# Side-chain chemistry between a minibinder and a TipAS domain

Our target was a TipAS antibiotic-recognition domain-containing protein from Actinomycetota. Its site was a largely helical surface, rich in aromatic side chains and bordered by loops.

The target sequence: MHETTFIPGSHYNASYTAEQTNHFTQVFSEITQRMISALGEGLSPGSEPVQEAVRDHYEFVRQFWTPDRETYKSLAMNYILPTELNQHYEGQATGLGQYIYNAVCVFADENL

The starting minibinder, 80 residues long: LSKKDVRELREILKPYKNGRIIEDNGGYYLYAEANEKEFKKLVKVLKAYLVFPLAEGYYSVRFRHNGKEAEITVRVYPDQ

Here is the predicted structure of the unmutated complex.
């Protein structure tokens, strides 16, 4: 059984268990695949399937802290900055980093 | 972050692989790579109040520097 709430000690220790990291990987993989599929179908970042994926991501983030509108947008900037994280996403689909960022901005503007 | 804050943070990031600060649209974005031991040290040096997963192997580290909110993205690779 996974904990469904905040895990205080792990945030400051920077040492998640293998079980926790496997869970994170599963969450990111599922959400990313939904975003790749939507991008490939030509769906807008504001479309219902994309916004549902962002909402699931936001709810995952809320297990750690609750970002406001500007903080969530700022977090999403990490997907477009010229770093290895952007390259990780671009390697899965051209334009994926920007697509994710745009989708987060729509979500944040409408819901946060 | 002030220019002084950026200089201080750049010094803190210097020992870390690909440690750098990216300036974009008047904002500063911090990035570094670290093994697990180095990552624990960085979190302590920054006195981070939050570490959360951004993606597989990538973490957002949130802290305060000279009373201002700041964030660094860290790619963490396994210890040898």
């Amino acid at each position: 059984m996974h904990e469904t709430t905040f895990i205080p000690g792990s945030h400051y220790n920077a040492s998640y268990t293998a079980e926790q990291t496997n869970h994170f990987t599963q969450v990111f993989s599922e959400i990313t695949q939904r975003m790749i599929s939507a991008l490939g179908e030509g769906l807008s970042p504001g479309s219902e399937p994309v916004q549902e994926a962002v909402r699931d991501h936001y709810e995952f983030v809320r297990q750690f802290w609750t970002p406001d509108r500007e903080t969530y947008k700022s977090l999403a900037m990490n997907y477009i900055l010229p770093t290895e994280l952007n390259q990780h996403y671009e390697g899965q689909a051209t334009g994926l980093g920007q697509y994710i960022y745009n989708a987060v901005c729509v979500f944040a503007d409408e819901n946060l | 972050l002030s220019k002084k804050d950026v200089r201080e943070l750049r010094e803190i990031l210097k020992p870390y692989k690909n440690g750098r600060i990216i300036e974009d649209n008047g904002g500063y974005y911090l990035y570094a790579e670290a093994n697990e031991k180095e990552f624990k040290k960085l979190v302590k040096v920054l006195k981070a109040y939050l570490v959360f997963p951004l993606a597989e192997g990538y973490y957002s580290v949130r802290f305060r520097h000279n009373g201002k909110e700041a964030e660094i993205t860290v790619r963490v690779y396994p210890d040898q």

All structures and outcomes here were predictions, with no measured affinities behind them. Each trial was compared with the best design up to that point, which we will call the template.

## Trial 1: p.Asp24Lys, p.Thr73Ala, p.Arg75Lys

With p.Asp24Lys, p.Thr73Ala and p.Arg75Lys, the modelled interaction got stronger. On the binder's first strand, Lys24 lay against target Met77 and Leu81, which aspartate had only grazed; lysine's longer hydrocarbon stem plausibly suited that greasy patch. On the fifth strand, Ala73 gave up a hydrogen bond to target Asn78, and Lys75 just reached target Glu84. No mutation could take sole credit, and all three entered the template.

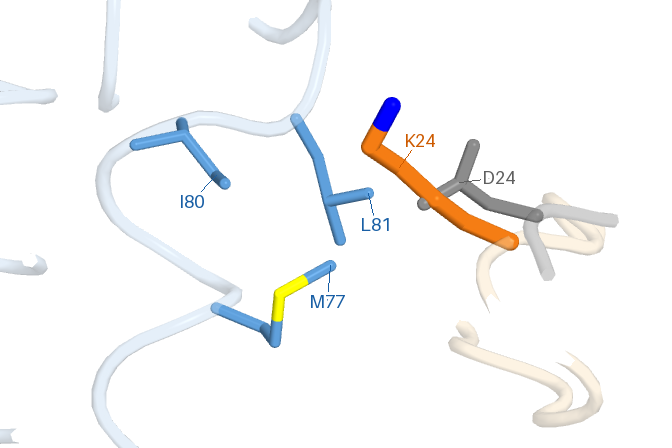
Binder p.Asp24Lys, with the old side chain gray, the new one orange, and target Met77, Ile80 and Leu81 blue. Only one of the repeated predictions is pictured each time, with dashes for its possible hydrogen bonds; some don't hold up in repeat predictions, and the text doesn't count them.

## Trial 2: p.Glu33Asn, p.Tyr58Gln, p.Tyr59Ser

Combining p.Glu33Asn, p.Tyr58Gln and p.Tyr59Ser made the modelled interaction much weaker. Asn33 replaced a like-charge encounter with target Glu84 by a hydrogen bond. On the fourth strand, however, Gln58 lost tyrosine's packing and hydrogen bond with that glutamate, and Ser59 lost target Tyr16. Removing two rings probably outweighed any electrostatic relief.

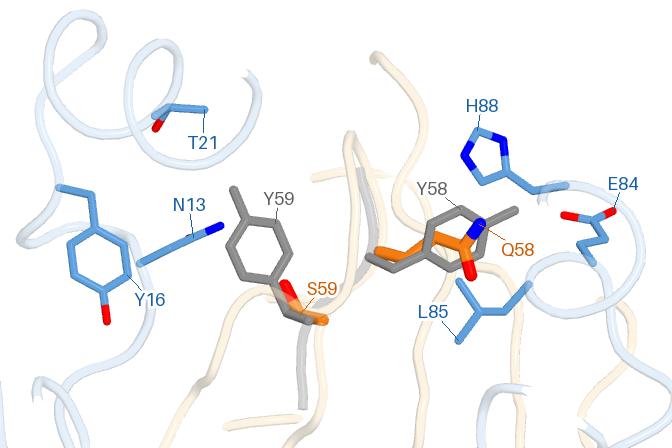
Binder p.Tyr58Gln and p.Tyr59Ser with target Tyr16, Glu84 and Leu85.

## Trial 3: p.Arg20Tyr, p.Lys24Phe

The modelled interaction got weaker with p.Arg20Tyr and p.Lys24Phe. Binder Tyr20 kept the hydrogen bond to the backbone of target Pro82 and added contact with Thr83, while binder Phe24 still covered target Met77 and Leu81. These contacts did not explain the decline.

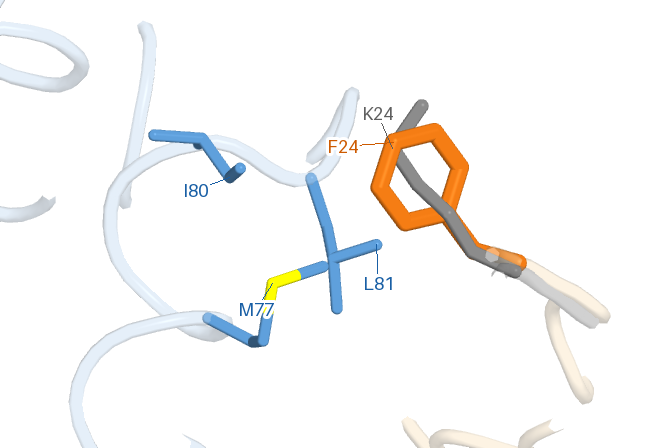
Binder p.Lys24Phe beside target Met77, Ile80 and Leu81.

## Trial 4: p.Leu50Ile, p.Pro53Leu, p.Arg62Ile

Next came p.Leu50Ile, p.Pro53Leu and p.Arg62Ile, and a far weaker modelled interaction. Pro53, on the third strand, had nestled among target Phe24, Phe28, Phe60 and Phe64. Leucine lost the last two while reaching Thr25, suggesting that the compact ring fitted this pocket better. Ile50 also lost target Phe64, though it and Ile62 stayed against target Trp65.

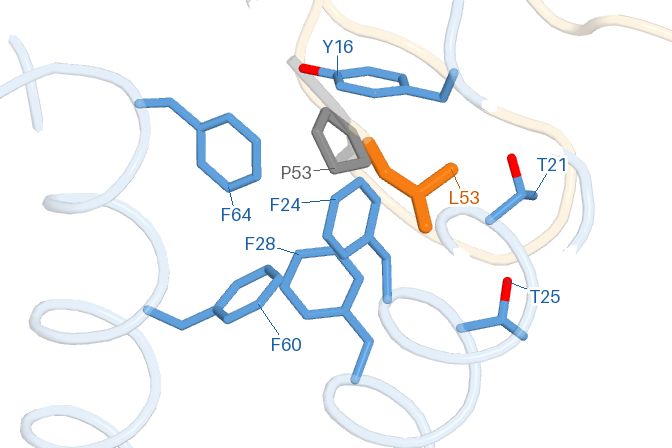
Binder p.Pro53Leu with target Phe24, Phe28, Phe60 and Phe64.

## Trial 5: p.Tyr49Thr, p.Val51Glu

The pair p.Tyr49Thr and p.Val51Glu left the modelled interaction about the same, so the template stood. Thr49, like the tyrosine, only skimmed the target. Glu51 kept its backbone hydrogen bond to target Tyr16 and added packing there. A main-chain bond may explain why such a different side chain was tolerated.

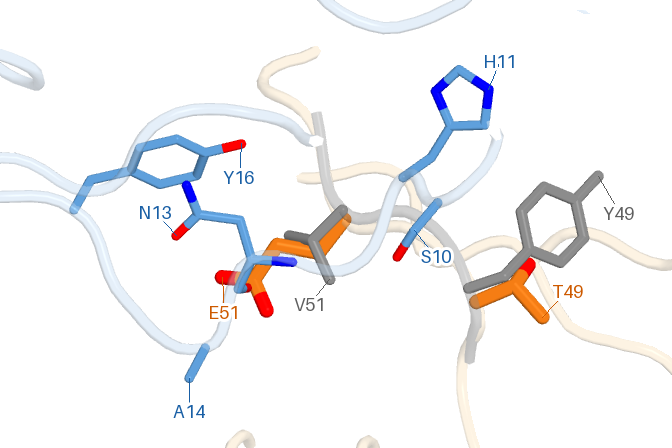
Binder p.Val51Glu and p.Tyr49Thr with target His11, Ala14 and Tyr16.

## Trial 6: p.Tyr31Leu, p.Val43Trp, p.Tyr49Lys

After p.Tyr31Leu, p.Val43Trp and p.Tyr49Lys, the modelled interaction became much weaker. Leu31 still met target Thr83, and Lys49 remained peripheral. In the binder's second helix, Trp43 only brushed target Tyr12, where valine had packed, and Phe39 lost target Ala14. Tryptophan may have been too bulky there, though its effect was not isolated.

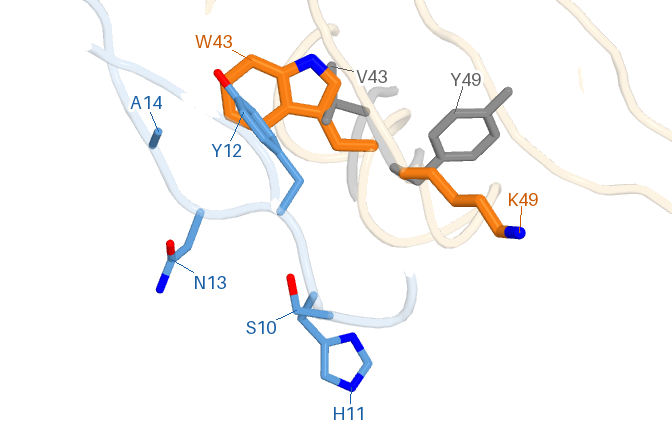
Binder p.Val43Trp and p.Tyr49Lys with target His11, Tyr12 and Ala14.

## Trial 7: p.Tyr31Phe, p.Leu54Ser, p.Glu56Ile

Together, p.Tyr31Phe, p.Leu54Ser and p.Glu56Ile weakened the modelled interaction sharply. Leu54, on the third strand, had rested against target Leu75 and Asn78, its backbone hydrogen-bonded to Tyr79. Serine offered only a backbone bond to target His57. Phe31 and Ile56 both found new contacts, so losing leucine's hydrophobic bulk seemed the likeliest cause.

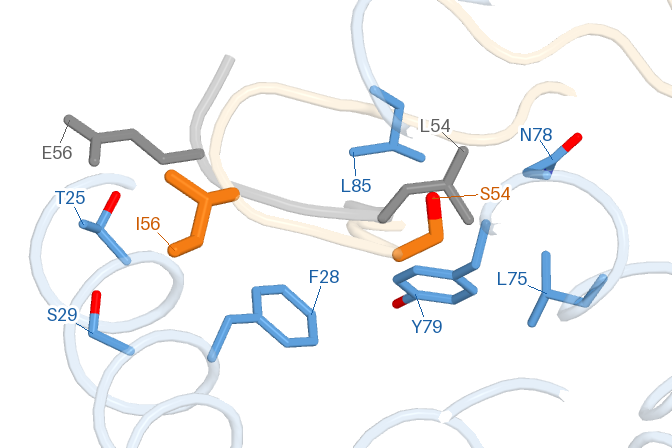
Binder p.Leu54Ser and p.Glu56Ile with target Phe28, Leu75, Asn78 and Tyr79.

## Trial 8: p.Ile22Trp, p.Glu56Ser, p.Arg62Met

The modelled interaction held roughly steady under p.Ile22Trp, p.Glu56Ser and p.Arg62Met, and none was kept. Trp22 retained target Leu81 and Pro82 and added Thr83, Ser56 added a hydrogen bond to target Thr25, and Met62 took over arginine's contact with target Trp65. Extra contacts brought no evident benefit.

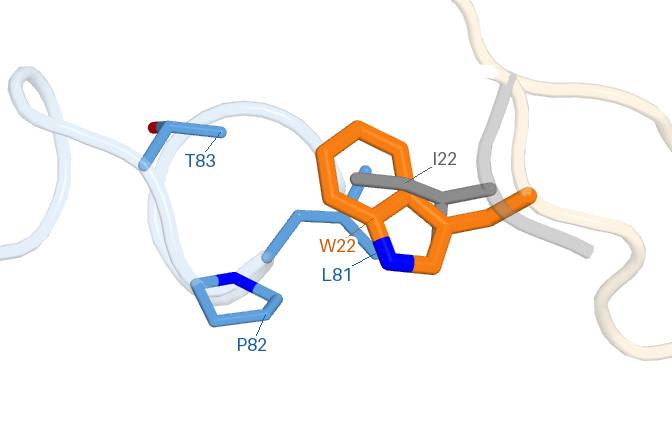
Binder p.Ile22Trp beside target Leu81, Pro82 and Thr83.

## Trial 9: p.Lys47Tyr, p.Val51Leu, p.Pro53Leu

Introducing p.Lys47Tyr, p.Val51Leu and p.Pro53Leu gave a much weaker modelled interaction. The binder could not be placed reliably, so its new contacts were unknown. Lys47, in a loop, had lacked a lasting partner, and Val51 had bonded through its backbone. Suspicion again fell on removing proline from the phenylalanine pocket.

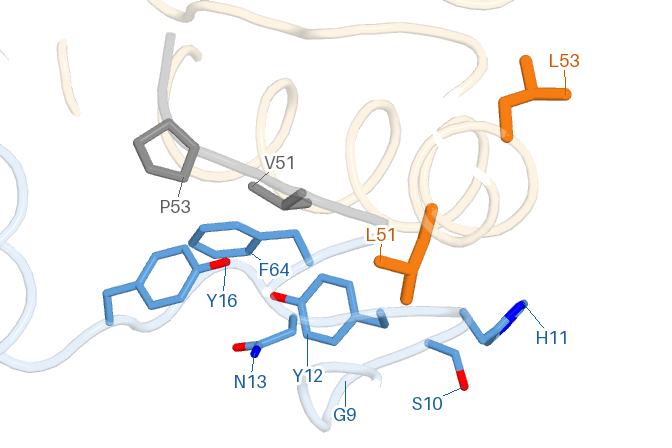
Binder p.Val51Leu and p.Pro53Leu, overlaid on the template's pose, with target His11, Tyr16 and Phe64.

## Trial 10: p.Val51Leu, p.Ala73Ser

With p.Val51Leu and p.Ala73Ser, the modelled interaction was essentially unchanged, and the template stayed. Leu51 preserved the backbone bond to target Tyr16, further implicating p.Pro53Leu in the previous trial. Ser73 restored a hydrogen bond to target Asn78, while Leu54 lost its bond to target Tyr79; perhaps gains and losses cancelled.

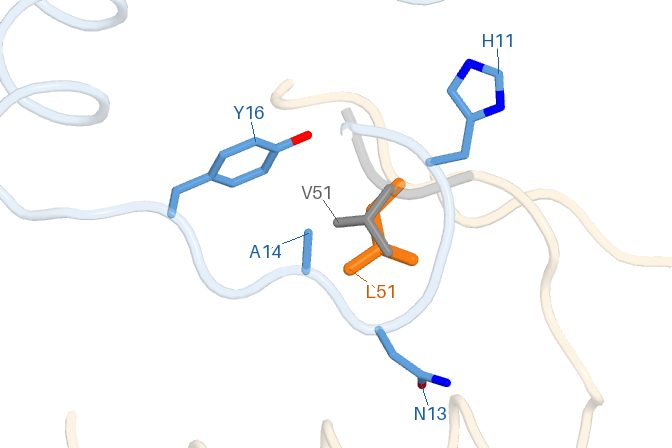
Binder p.Val51Leu with target His11, Ala14 and Tyr16.

## Trial 11: p.Lys24Tyr, p.Leu54Val, p.Glu71Leu

The mutations p.Lys24Tyr, p.Leu54Val and p.Glu71Leu left the modelled interaction far weaker. Tyr24 kept lysine's partners. Val54, like serine before it, traded target Leu75, Asn78 and Tyr79 for a backbone bond to His57, suggesting that leucine's reach mattered as well as its greasiness. Leu71 also forfeited a hydrogen bond to target Asn78, another possible cost.

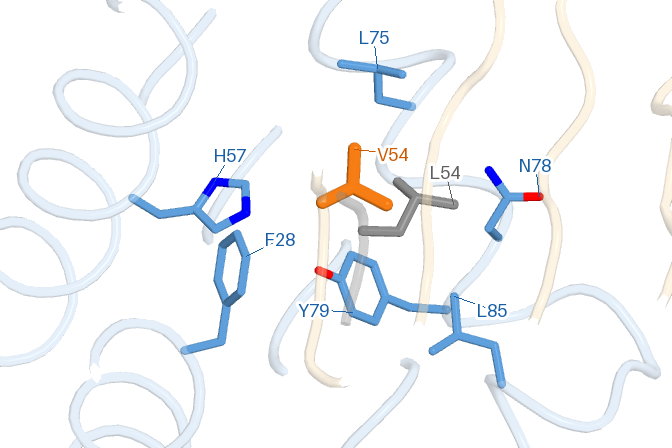
Binder p.Leu54Val with target His57, Leu75, Asn78 and Tyr79.

## Trial 12: p.Lys40Ile, p.Leu54Val, p.Tyr58Glu

When p.Lys40Ile, p.Leu54Val and p.Tyr58Glu were combined, the modelled interaction got much weaker. No trustworthy arrangement of the complex emerged. Lys40 had been marginal, so likelier causes were shortening Leu54 and putting a negative charge where Tyr58 had leaned on target Glu84.

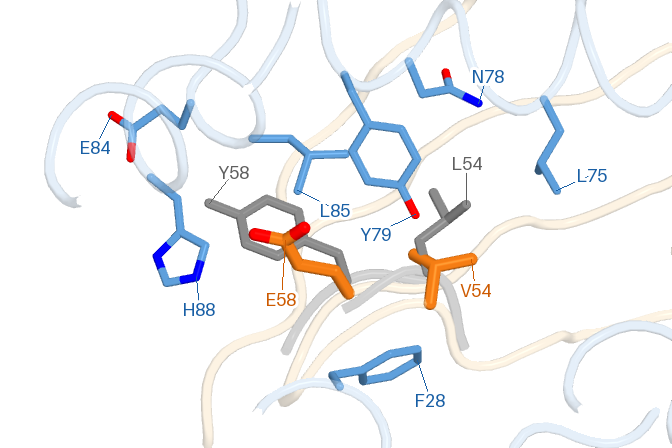
Binder p.Leu54Val and p.Tyr58Glu, overlaid on the template's pose, with target Leu75, Tyr79, Glu84 and Leu85.

## Trial 13: p.Tyr31Gln, p.Tyr49Phe, p.Ala55Ser

The set p.Tyr31Gln, p.Tyr49Phe and p.Ala55Ser greatly weakened the modelled interaction. Gln31 retained target Thr83, and Phe49 gained a main-chain bond with target Gly9. Ser55, however, loosened alanine's contact with target Tyr89, and binder Leu54 and Tyr58 lost their hydrogen bonds. A hydroxyl may have been unwelcome among position 55's hydrophobic neighbors.

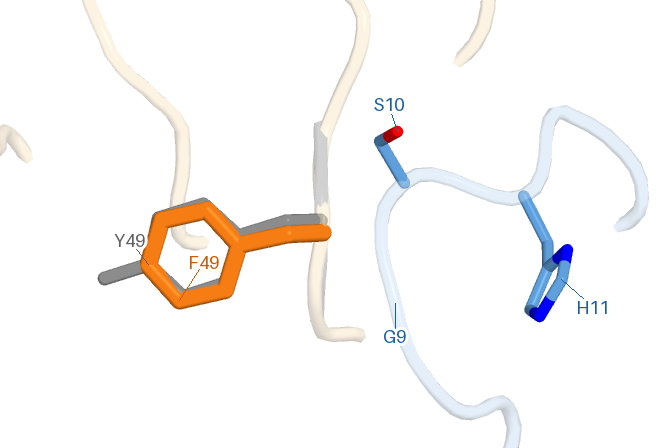
Binder p.Tyr49Phe beside target Gly9, Ser10 and His11.

## Trial 14: p.Ala48Ile, p.Tyr49Leu, p.Tyr59Arg

Following p.Ala48Ile, p.Tyr49Leu and p.Tyr59Arg, the modelled interaction was weaker. Ile48 settled against target His11 and Tyr12, but Leu49 made no lasting contact and Arg59 lost target Tyr16. As with serine earlier, removing that aromatic pairing may have been costly.

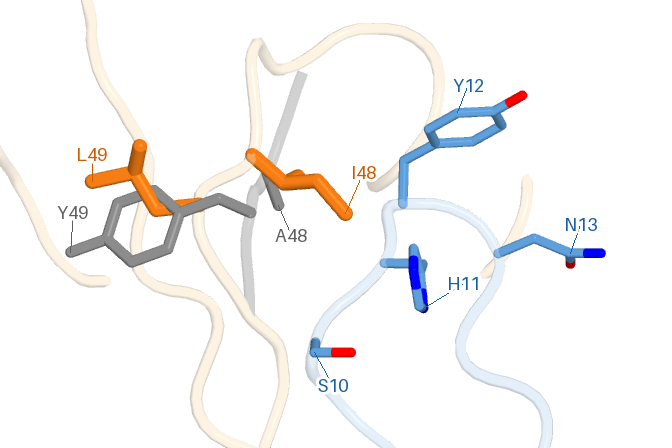
Binder p.Tyr49Leu and p.Ala48Ile with target Ser10, His11 and Tyr12.

## Trial 15: p.Phe52Val, p.Glu56Pro

With p.Phe52Val and p.Glu56Pro, the modelled interaction got much stronger. Val52 kept target Phe64 and Trp65 but released Leu75, while Pro56 kept target Thr25 and added Phe28. Proline may have stiffened its loop and supplied a nonpolar surface, or valine may have eased crowding; the trial could not separate them. Both joined the template.

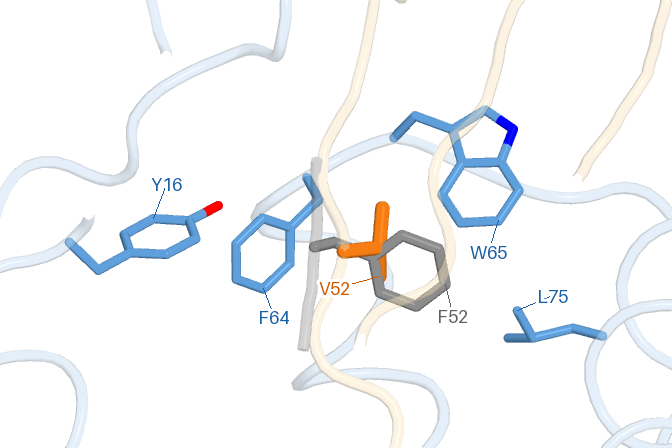
Binder p.Phe52Val with target Phe64, Trp65 and Leu75.

## Trial 16: p.Asn35Thr, p.Tyr58His, p.Glu71Gln

Adding p.Asn35Thr, p.Tyr58His and p.Glu71Gln made the modelled interaction stronger. Gln71 kept the hydrogen bond to target Asn78 and added bonds to Ser74, plausibly because an amide both donates and accepts. His58 lost tyrosine's hydrogen bond and its contact with target His88, but still lay against Glu84 and Leu85. Binder position 35 stayed out of contact. All three mutations were kept.

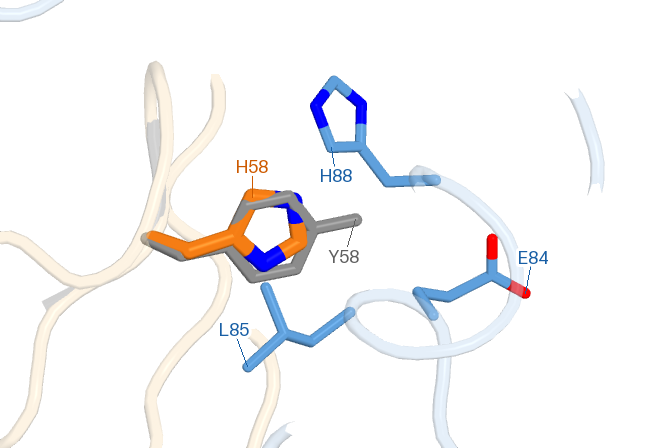
Binder p.Tyr58His beside target Glu84, Leu85 and His88.

## The mutations carried forward

The best design combined p.Asp24Lys, p.Asn35Thr, p.Phe52Val, p.Glu56Pro, p.Tyr58His, p.Glu71Gln, p.Thr73Ala and p.Arg75Lys. Its modelled interaction was much stronger than the starting design's, and its interface was predicted with confidence.

Its sequence: LSKKDVRELREILKPYKNGRIIEKNGGYYLYAEATEKEFKKLVKVLKAYLVVPLAPGHYSVRFRHNGKEAQIAVKVYPDQ

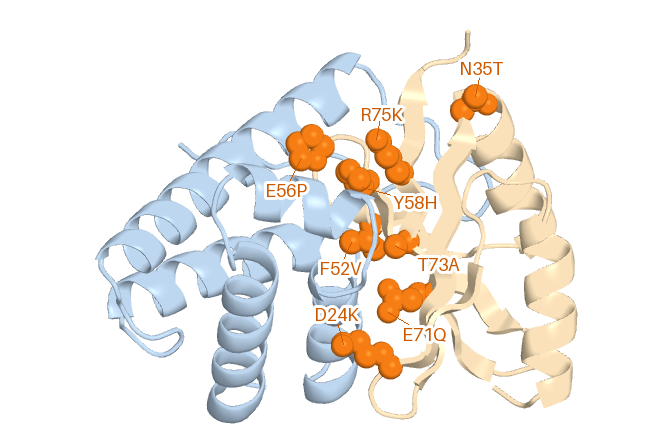
The whole final complex, target pale blue and binder pale orange, with side chains that differ from the start as orange spheres.

## What this target wanted from a binder

The predictions favored an interface centered on the binder's third strand: compact Pro53 in the target's phenylalanine pocket, full-length Leu54 against target Leu75 and Tyr79, and small, nonpolar Ala55 against target Tyr89. Binder Val52 and Pro56 were favored as a pair.

Around that core, they favored a ring at binder position 58 over target Glu84 and Leu85, tyrosine at 59 against target Tyr16, lysine at 24 along target Met77 and Leu81, and an amide at 71 facing target Ser74 and Asn78. Binder positions 22, 51 and 62 tolerated some variety.

The changes to avoid were replacing Pro53, shortening Leu54, and removing the rings at 58 or 59. Every replacement of binder Tyr31 also accompanied a large predicted loss, although its contact with target Thr83 survived. Because mutations always came in groups, each of these preferences remained an inference.